# Tuning a minibinder against a GntR family regulator

The target is a GntR family transcriptional regulator from Actinomadura, and the sequence used here may be just one domain of it.

Target sequence: MLITIDETLNIPLADQIAAAVRGAVIRGDFAPGDRLPPAREVATALGVNLHTVLRGYQQLREEGLVDMRRGRATTIAASADAAGLAITEHIRSLVDLARRSGLDEHDLHTAISRAFGTT

The starting design is a 75-residue minibinder: PPIPADDMSYNQFIRFIALVAKRAGSDKDIEEVSAEYFIKWNDGEIDDEELFRQVAKVFGVDASDVEELFEEILQ

In silico complex, binder last:
């Protein structure tokens, strides 16, 4: 199943649902124009409140990742940017690693500049 | 002519249901009602008039009050 959750995590279920869809877009399992499962089907399959699924889908709509309009299936937005999403997630991971390693923002800027400024 | 409701977001819909509940003095679960009726309405199972009548019945208020609050959210 493309959308999975773990109720034992200390992360709200709506946030987990949104993250699962983002991950599927990054992996290429969802492409612009692809239909997401209807929210009621997801709620039934995962055993979660329908409200929780709708909150997750609404968050994705606010981020511009999905198109959620009346009378239409919820779909991945035509403007969805899998590469941009992937870059954002890699940056988040890099920042987390830097913080654990005692590196600050200046250190990361220097490293990034070196990577772009290859001579 | 009635105000088109073709693109109300789920967040706006929750606000709409919360206003109806407040008008009615109801302690019903806003999240449960919102999710149920948003899907019915958004999927086209019920139209705007049916939405107003059904929500009015849920909260024990006049359908015209529900319509008024719906249109207020769309402003």
């Amino acid at each position: 199943m493309l959308i999975t959750i773990d109720e034992t995590l200390n992360i709200p279920l709506a946030d987990q649902i949104a993250a699962a869809v983002r991950g599927a877009v990054i992996r290429g399992d969802f492409a612009p124009g692809d239909r997401l499962p209807p929210a009621r089907e997801v709620a039934t399959a995962l055993g979660v409140n329908l409200h929780t699924v709708l909150r997750g889908y609404q968050q994705l709509r606010e981020e511009g990742l999905v198109d959620m309009r009346r009378g239409r299936a919820t779909t991945i937005a035509a403007s969805a940017d899998a590469a941009g999403l992937a870059i954002t997630e890699h940056i988040r991971s890099l920042v987390d690693l830097a913080r654990r390693s005692g590196l600050d923002e200046h250190d990361l800027h220097t490293a990034i500049s070196r990577a772009f400024g290859t001579t | 002519p009635p105000i088109p409701a073709d693109d109300m977001s789920y967040n706006q819909f929750i606000r709409f249901i919360a206003l109806v509940a407040k008008r009615a003095g109801s302690d019903k679960d806003i999240e449960e009602v919102s999710a149920e009726y948003f899907i019915k309405w958004n999927d086209g199972e019920i139209d705007d008039e049916e939405l107003f009548r059904q929500v009015a019945k849920v909260f024990g208020v006049d359908a015209s009050d529900v319509e008024e609050l719906f249109e207020e959210i769309l402003q």

The site on the target combines a helical surface, including Leu50, His51, Leu54, Arg55, Gln58, Arg61 and Glu62, with a loop running from Met68 to Gly71. Every structure described here, like every gain, loss or lack of change, is a computational estimate rather than a measurement. Each trial mutates the parent sequence, meaning the best design so far, and is compared with it.

## The salt bridges and the helical surface

Trial 1 makes D7E/D48I. The binder's Asp7, in a loop, forms a salt bridge with target Arg61, and Asp48, in helix 3, forms one with target Arg70. The variant ranks about the same. Glu7 only grazes Arg61 and Ile48 has no lasting contact, suggesting that neither bridge is essential, as is common for charge pairs exposed to water.

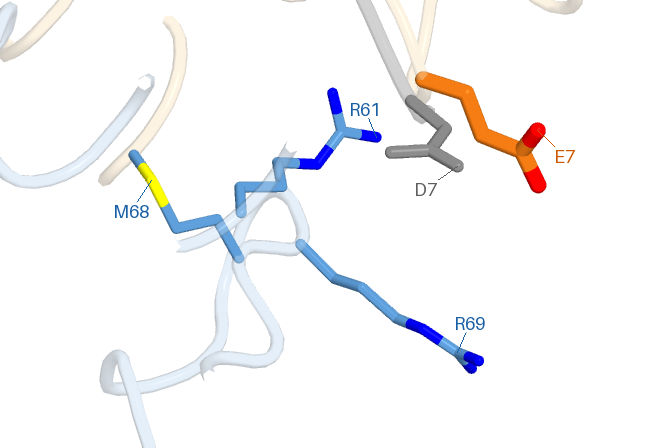
D7E near target Arg61, Met68 and Arg69, with the old side chain gray, the new one orange and the target's residues blue. In every panel, a dashed line is a polar contact in that particular model; the text follows the consensus of the predictions, so the two can differ.

Trial 2 makes Y10Q/W41S. Tyr10, in binder helix 1, lies against target His51, Leu54, Arg55 and Gln58, with a hydrogen bond to His51 and a backbone one to Gln58. Trp41, in helix 2, meets target Arg70 through packing and a backbone hydrogen bond. This variant is far less likely to bind, by the model, and cannot be placed reliably. Lost aromatic surface is a plausible cause, though either mutation could be responsible.

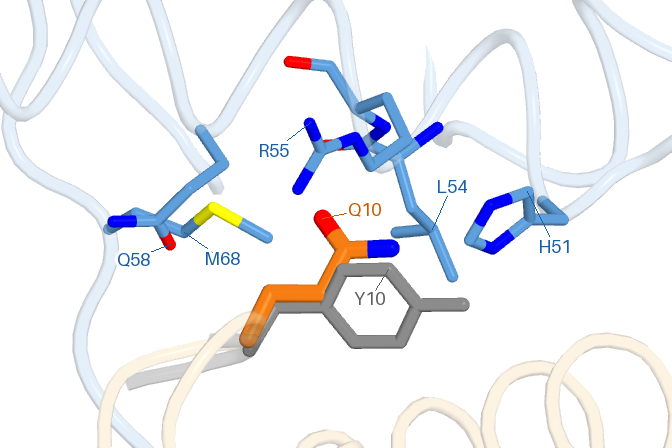
Y10Q laid onto the earlier design's pose, among target His51, Leu54, Arg55, Gln58 and Met68.

Trial 3 is E31N, in binder helix 2, where Glu31 touches target His51 and hydrogen-bonds to it. The mutation is predicted to be harmless. Asn31 still rests against His51 without the hydrogen bond, so that bond appears dispensable.

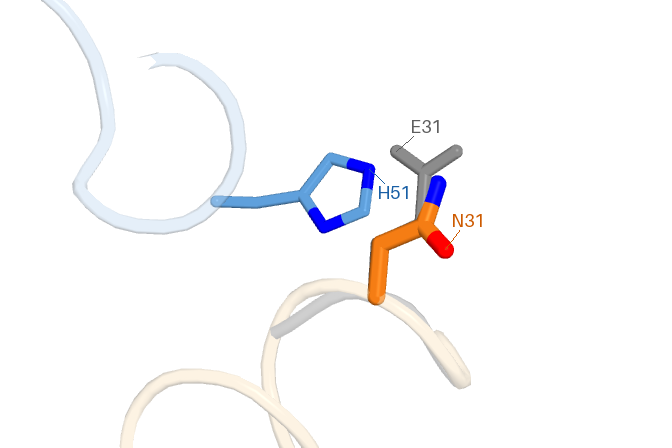
E31N beside target His51.

In trial 4, D6Q/F38Y changes the binder's Asp6, a loop residue that brushes target Arg70, and Phe38 in helix 2, which sits against target Leu54 and Met68. The ranking hardly moves. Gln6 stays marginal, Tyr38 keeps Leu54 but loses Met68, and the binder's Asp7 loses its salt bridge. The retained ring probably preserves enough packing.

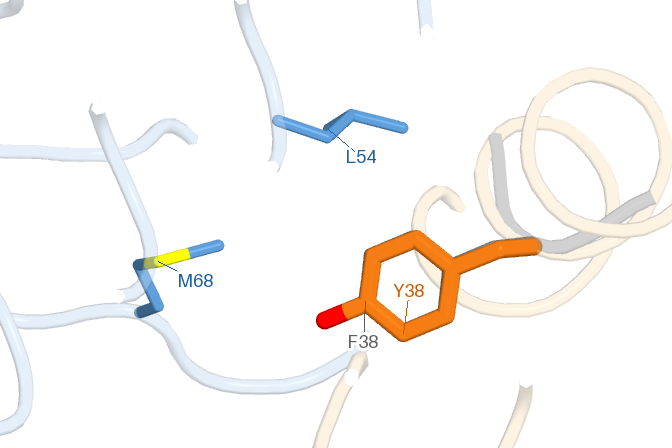
F38Y with target Leu54 and Met68.

## Binder helix 2 and its neighbours

Trial 5 makes A35T/N42L, both in helix 2. Ala35 nestles against target Leu50 and His51. Asn42 lies against target Arg70, hydrogen-bonds to its backbone, and shares a main-chain hydrogen bond with target Gly71. The variant underperforms in silico, and its position on the target is uncertain. Branched threonine may crowd the alanine's space, or leucine may fit the target loop poorly.

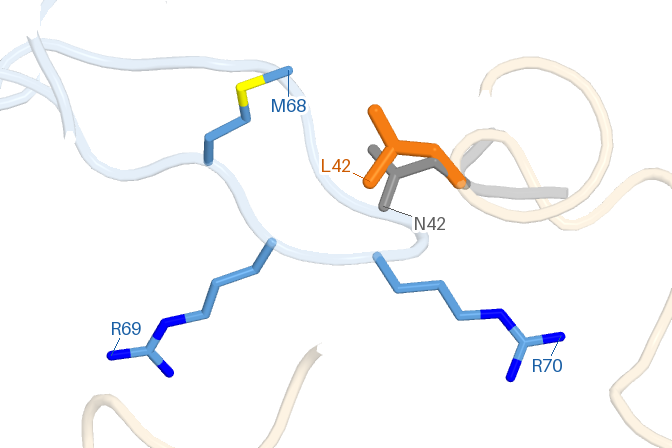
N42L beside target Met68, Arg69 and Arg70.

Trial 6 is N11I/A35H. Asn11, in binder helix 1, hydrogen-bonds to target Arg55 and Glu62 and touches Gln58, while Ala35 faces target Leu50 and His51. The pair ranks far worse, with no dependable model of the complex. Histidine may be too bulky at position 35, but isoleucine also removes hydrogen-bonding groups, and the two effects cannot be separated.

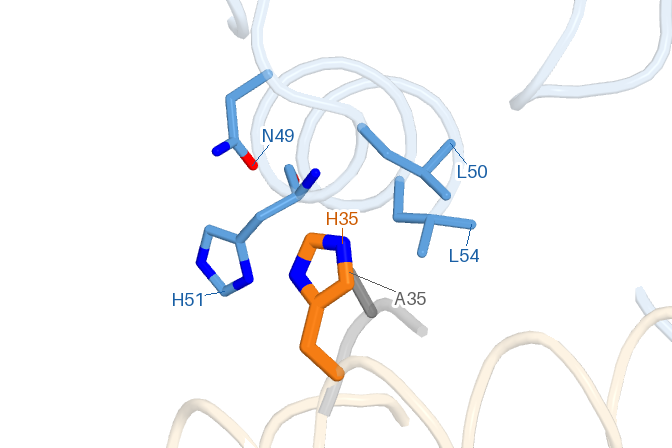
A35H among target Asn49, Leu50, His51 and Leu54.

Trial 7, I14V/E31D, shortens two binder side chains: Ile14 in helix 1, which skims target His51 and Arg55, and Glu31, which hydrogen-bonds to His51. The predicted effect is neutral. Val14 skims only His51, and Asp31 touches it without a hydrogen bond. Neither position seems to need its full length.

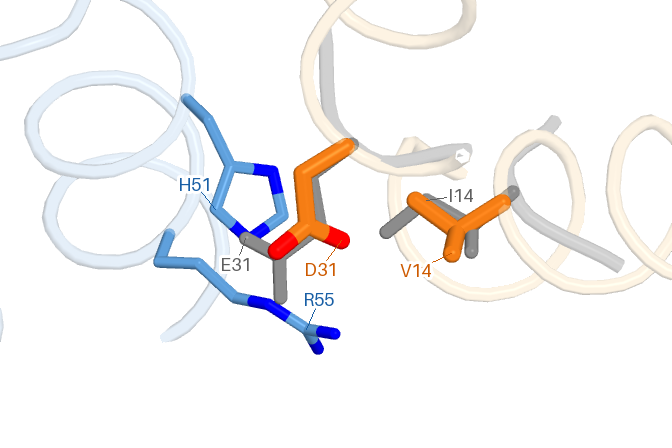
E31D and I14V with target His51 and Arg55.

Trial 8 makes F38L alone, replacing the binder ring that covers target Leu54 and Met68. The variant is predicted to bind much more weakly and has no well-defined placement. Leucine is hydrophobic too, so that property is evidently insufficient. Since tyrosine is tolerated, the position probably needs the reach and flat face of an aromatic ring.

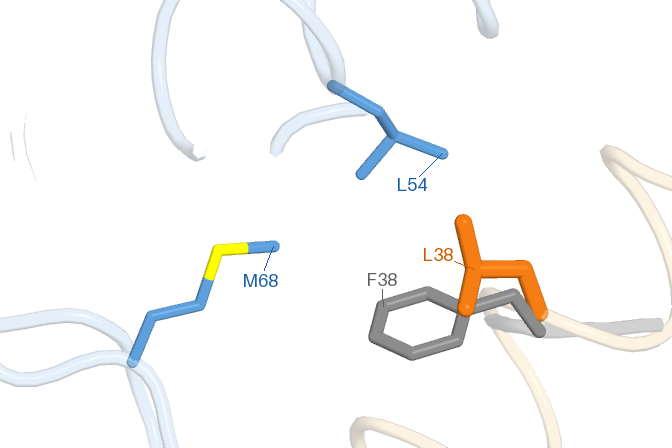
F38L next to target Leu54 and Met68.

Trial 9 is N42M, at the binder asparagine that hydrogen-bonds to the backbone of target Arg70 and Gly71. It ranks better and becomes the parent sequence. Met42 gives up the hydrogen bond to Arg70, keeps the main-chain bond to Gly71, and lies along both Arg69 and Arg70, although the binder's Phe38 loses contact with target Met68. Arginine has a hydrocarbon stem below its charged tip, and flexible, unbranched methionine may follow these stems well.

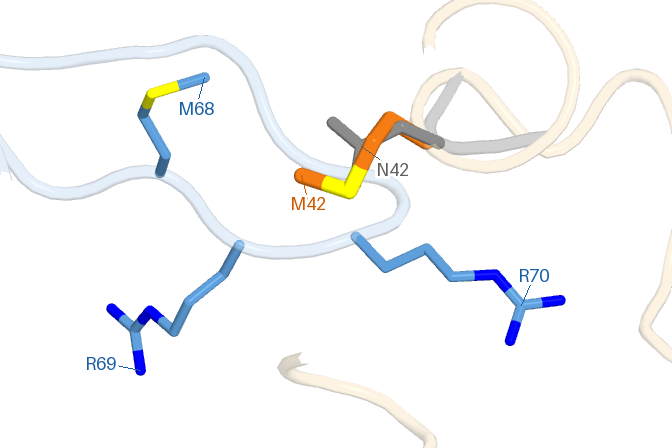
N42M with target Met68, Arg69 and Arg70.

## Around target His51 and the binder's loops

Trial 10 makes E31L/A35K in binder helix 2. Both original residues contact target His51, and Ala35 also meets Leu50. The pair is predicted to be very harmful, leaving no credible bound arrangement. Every replacement of Ala35 so far belongs to a poorer variant, which suggests limited room there, although each comes with a second mutation.

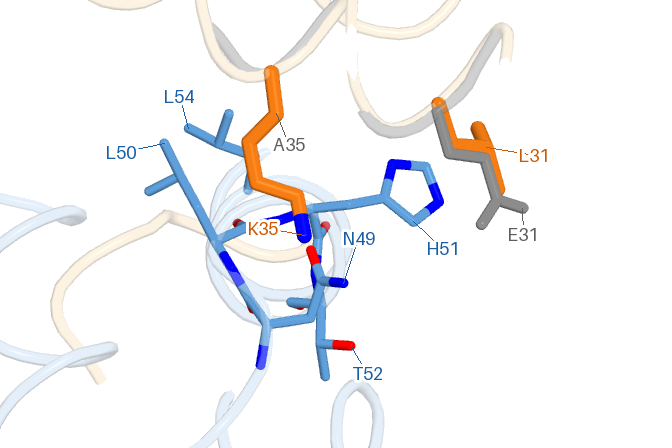
A35K and E31L laid onto the earlier design's pose, near target Leu50, His51, Thr52 and Leu54.

Trial 11 tests D7E alone, lengthening the binder loop residue that pairs with target Arg61. It performs on a par with the parent sequence in silico. Glu7 forms a salt bridge with target Arg69 instead, apparently an even exchange of one arginine for another.

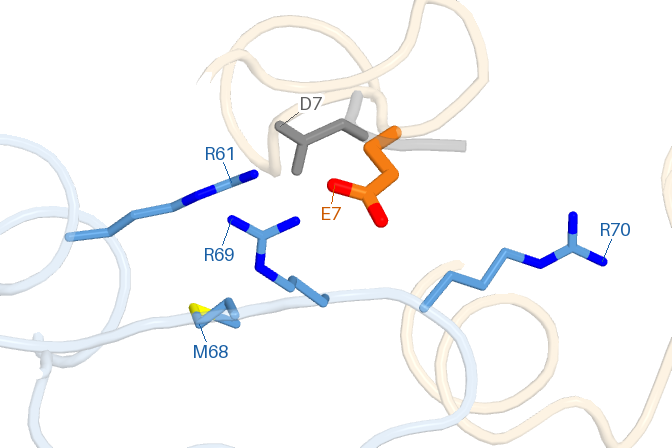
D7E among target Arg61, Met68, Arg69 and Arg70.

Trial 12 is Y10Q/I46E. Here the binder's Tyr10 contacts target His51, Leu54 and Gln58, while Ile46, in a loop, only brushes target Arg70. The variant ranks far worse, and the model cannot settle how it docks. Y10Q now appears in two large losses with different partners, pointing to the tyrosine without strictly isolating it. Glutamine can form hydrogen bonds but lacks the ring's broad surface.

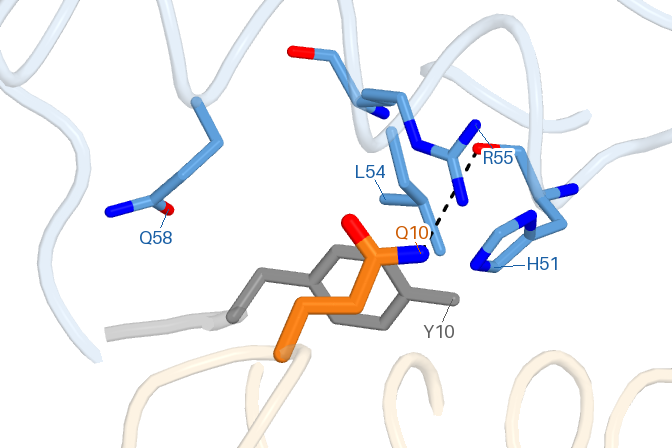
Y10Q with target His51, Leu54, Arg55 and Gln58.

In trial 13, E31H replaces the binder glutamate that hydrogen-bonds to target His51. Binding is about as likely as before, by the model. His31 simply leans on His51, again suggesting that this position requires neither the hydrogen bond nor a negative charge.

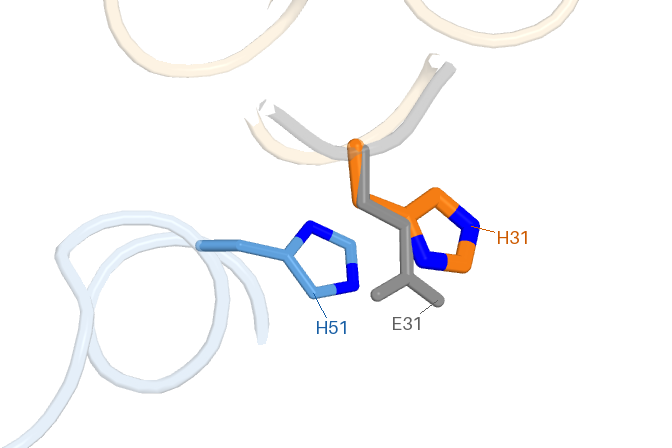
E31H next to target His51.

Trial 14 makes E31D/D47S, changing the same glutamate and the binder's Asp47, a loop residue in faint contact with target Arg70. The variant outperforms the parent sequence in silico, and both mutations are carried forward with N42M. Asp31 touches target His51 without a hydrogen bond, and Ser47 remains peripheral. These contacts do not explain the gain. The neutral result of I14V/E31D hints at a role for D47S but does not establish one.

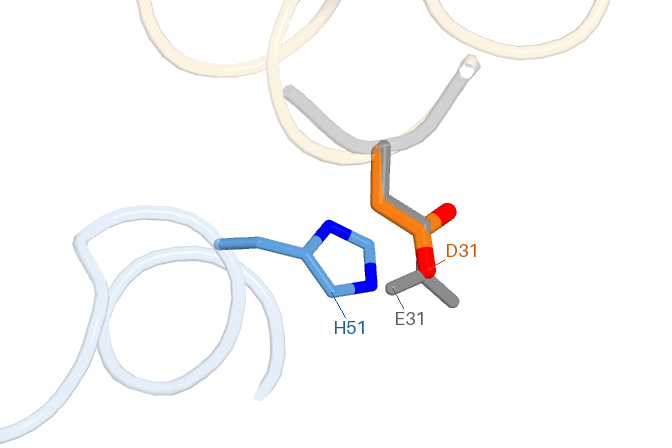
E31D beside target His51.

Trial 15 is D31M/M42E. The binder's Asp31 rests on target His51, while Met42 now lies along target Met68, Arg69 and Arg70 and keeps its main-chain bond to Gly71. Predicted binding is far weaker, with no trustworthy placement. Glutamate might seem a natural partner for arginines, but it may sacrifice nonpolar packing and is costly to strip of water. D31M could also contribute.

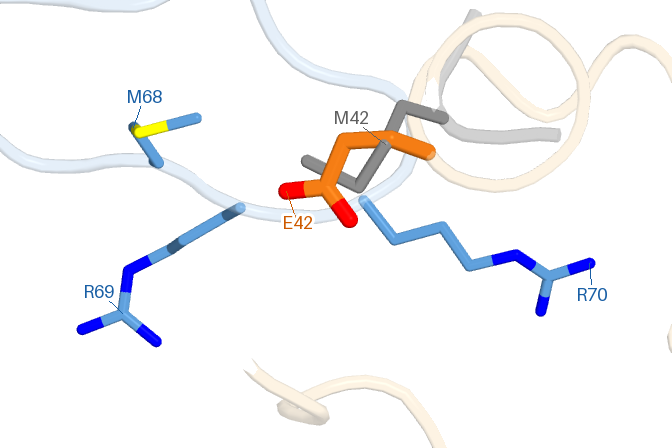
M42E with target Met68, Arg69 and Arg70.

Trial 16 makes M8Y/D31N. Met8, in a binder loop, just reaches target Arg61, and Asp31 sits against target His51. The pair ranks worse. Both new residues keep those contacts, and the binder's Asp7 even gains a salt bridge with Arg61, so the contacts leave the decline unexplained. Asn31 is harmless in trial 3, which casts some suspicion on M8Y, though the parent sequence differs.

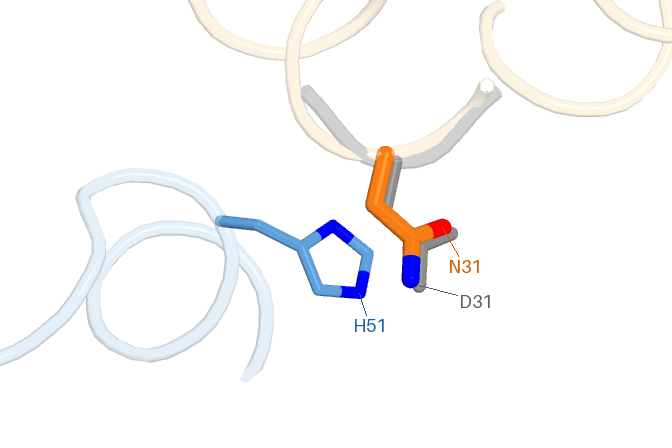
D31N beside target His51.

## The hydrophobic patch and its polar rim

Trial 17 is Y10W/D43R. The binder's Tyr10 spans target His51, Leu54, Arg55 and Gln58, whereas Asp43, in helix 2, has no persistent target contact. The variant underperforms by a wide margin in silico, and its binding geometry is unresolved. Tryptophan is larger than tyrosine and lacks its hydroxyl, so it may not fit. Alternatively, Arg43 may be repelled by the target's arginine-rich loop.

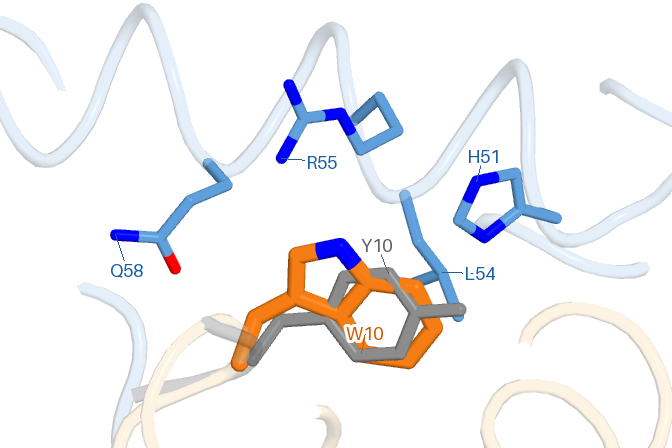
Y10W laid onto the earlier design's pose, with target His51, Leu54, Arg55 and Gln58.

Trial 18 makes I39V/D48T. Ile39, in binder helix 2, contacts target Leu50 and Leu54, and Asp48 forms a salt bridge with target Arg70. Together the mutations are predicted to be helpful, and both join the parent sequence. Val39 keeps both leucines and adds target Arg40, Thr48 only grazes Arg70, and the binder's Asp31 gains a hydrogen bond to target His51. The smaller valine may let helix 2 settle more snugly, but neither mutation is tested alone.

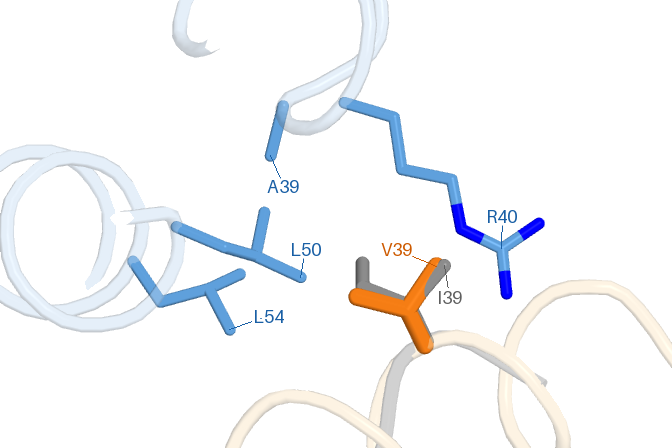
I39V among target Ala39, Arg40, Leu50 and Leu54.

Trial 19 is D7E/N11T. The binder's Asp7 now has a backbone hydrogen bond to target Arg61, while Asn11 touches target Gln58 and hydrogen-bonds to Glu62. The ranking is essentially unchanged, so the parent sequence stays. Glu7 keeps the backbone bond, Thr11 scarcely reaches Gln58 and Glu62, and the binder's Asp31 loses its hydrogen bond to target His51. The lost polar contacts seem to contribute little.

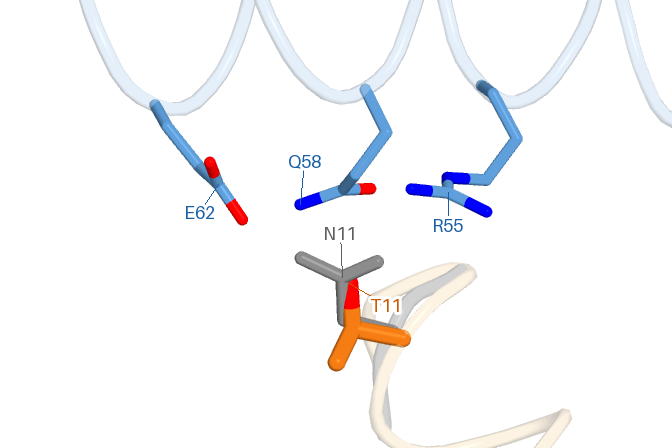
N11T with target Arg55, Gln58 and Glu62.

## The whole interface

The best design comes from trial 18 and carries E31D/I39V/N42M/D47S/D48T. It ranks far better than the starting design, and its interface is predicted with confidence.

Its sequence is: PPIPADDMSYNQFIRFIALVAKRAGSDKDIDEVSAEYFVKWMDGEISTEELFRQVAKVFGVDASDVEELFEEILQ

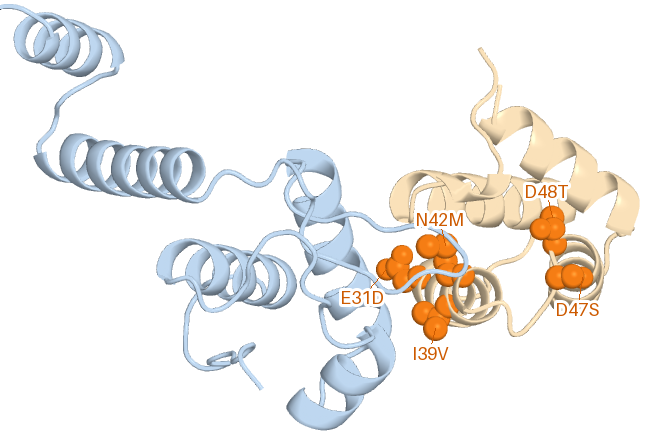
The final complex, with the target pale blue, the binder pale orange and side chains that differ from the start as orange spheres.

The predictions favor a binder that covers target Leu50, His51 and Leu54 with closely fitted side chains. On the binder, this means tyrosine at 10, an aromatic ring at 38, alanine at 35 and a compact hydrophobic residue such as valine at 39. The case for the ring at 38 is the most direct, since the others rest on paired mutations. At the target's Arg69 to Gly71 loop, the predictions favor methionine at binder position 42, alongside Trp41 and supported by backbone hydrogen bonds.

The polar rim is more permissive. Binder position 31 accepts several polar residues against target His51, position 7 takes either acidic residue, and position 11 tolerates threonine. The aspartates at 47 and 48 are not needed, though the binder's Asp6 does pair with target Arg70 in the best design.

The predictions argue against leucine at 38 and, less directly, against replacing Tyr10, enlarging Ala35 or putting an acid at 42. Nonpolar residues at 31 also warrant caution, as they appear only in pairs that rank far worse. For all its arginines, this site appears to reward a close fit more than salt bridges.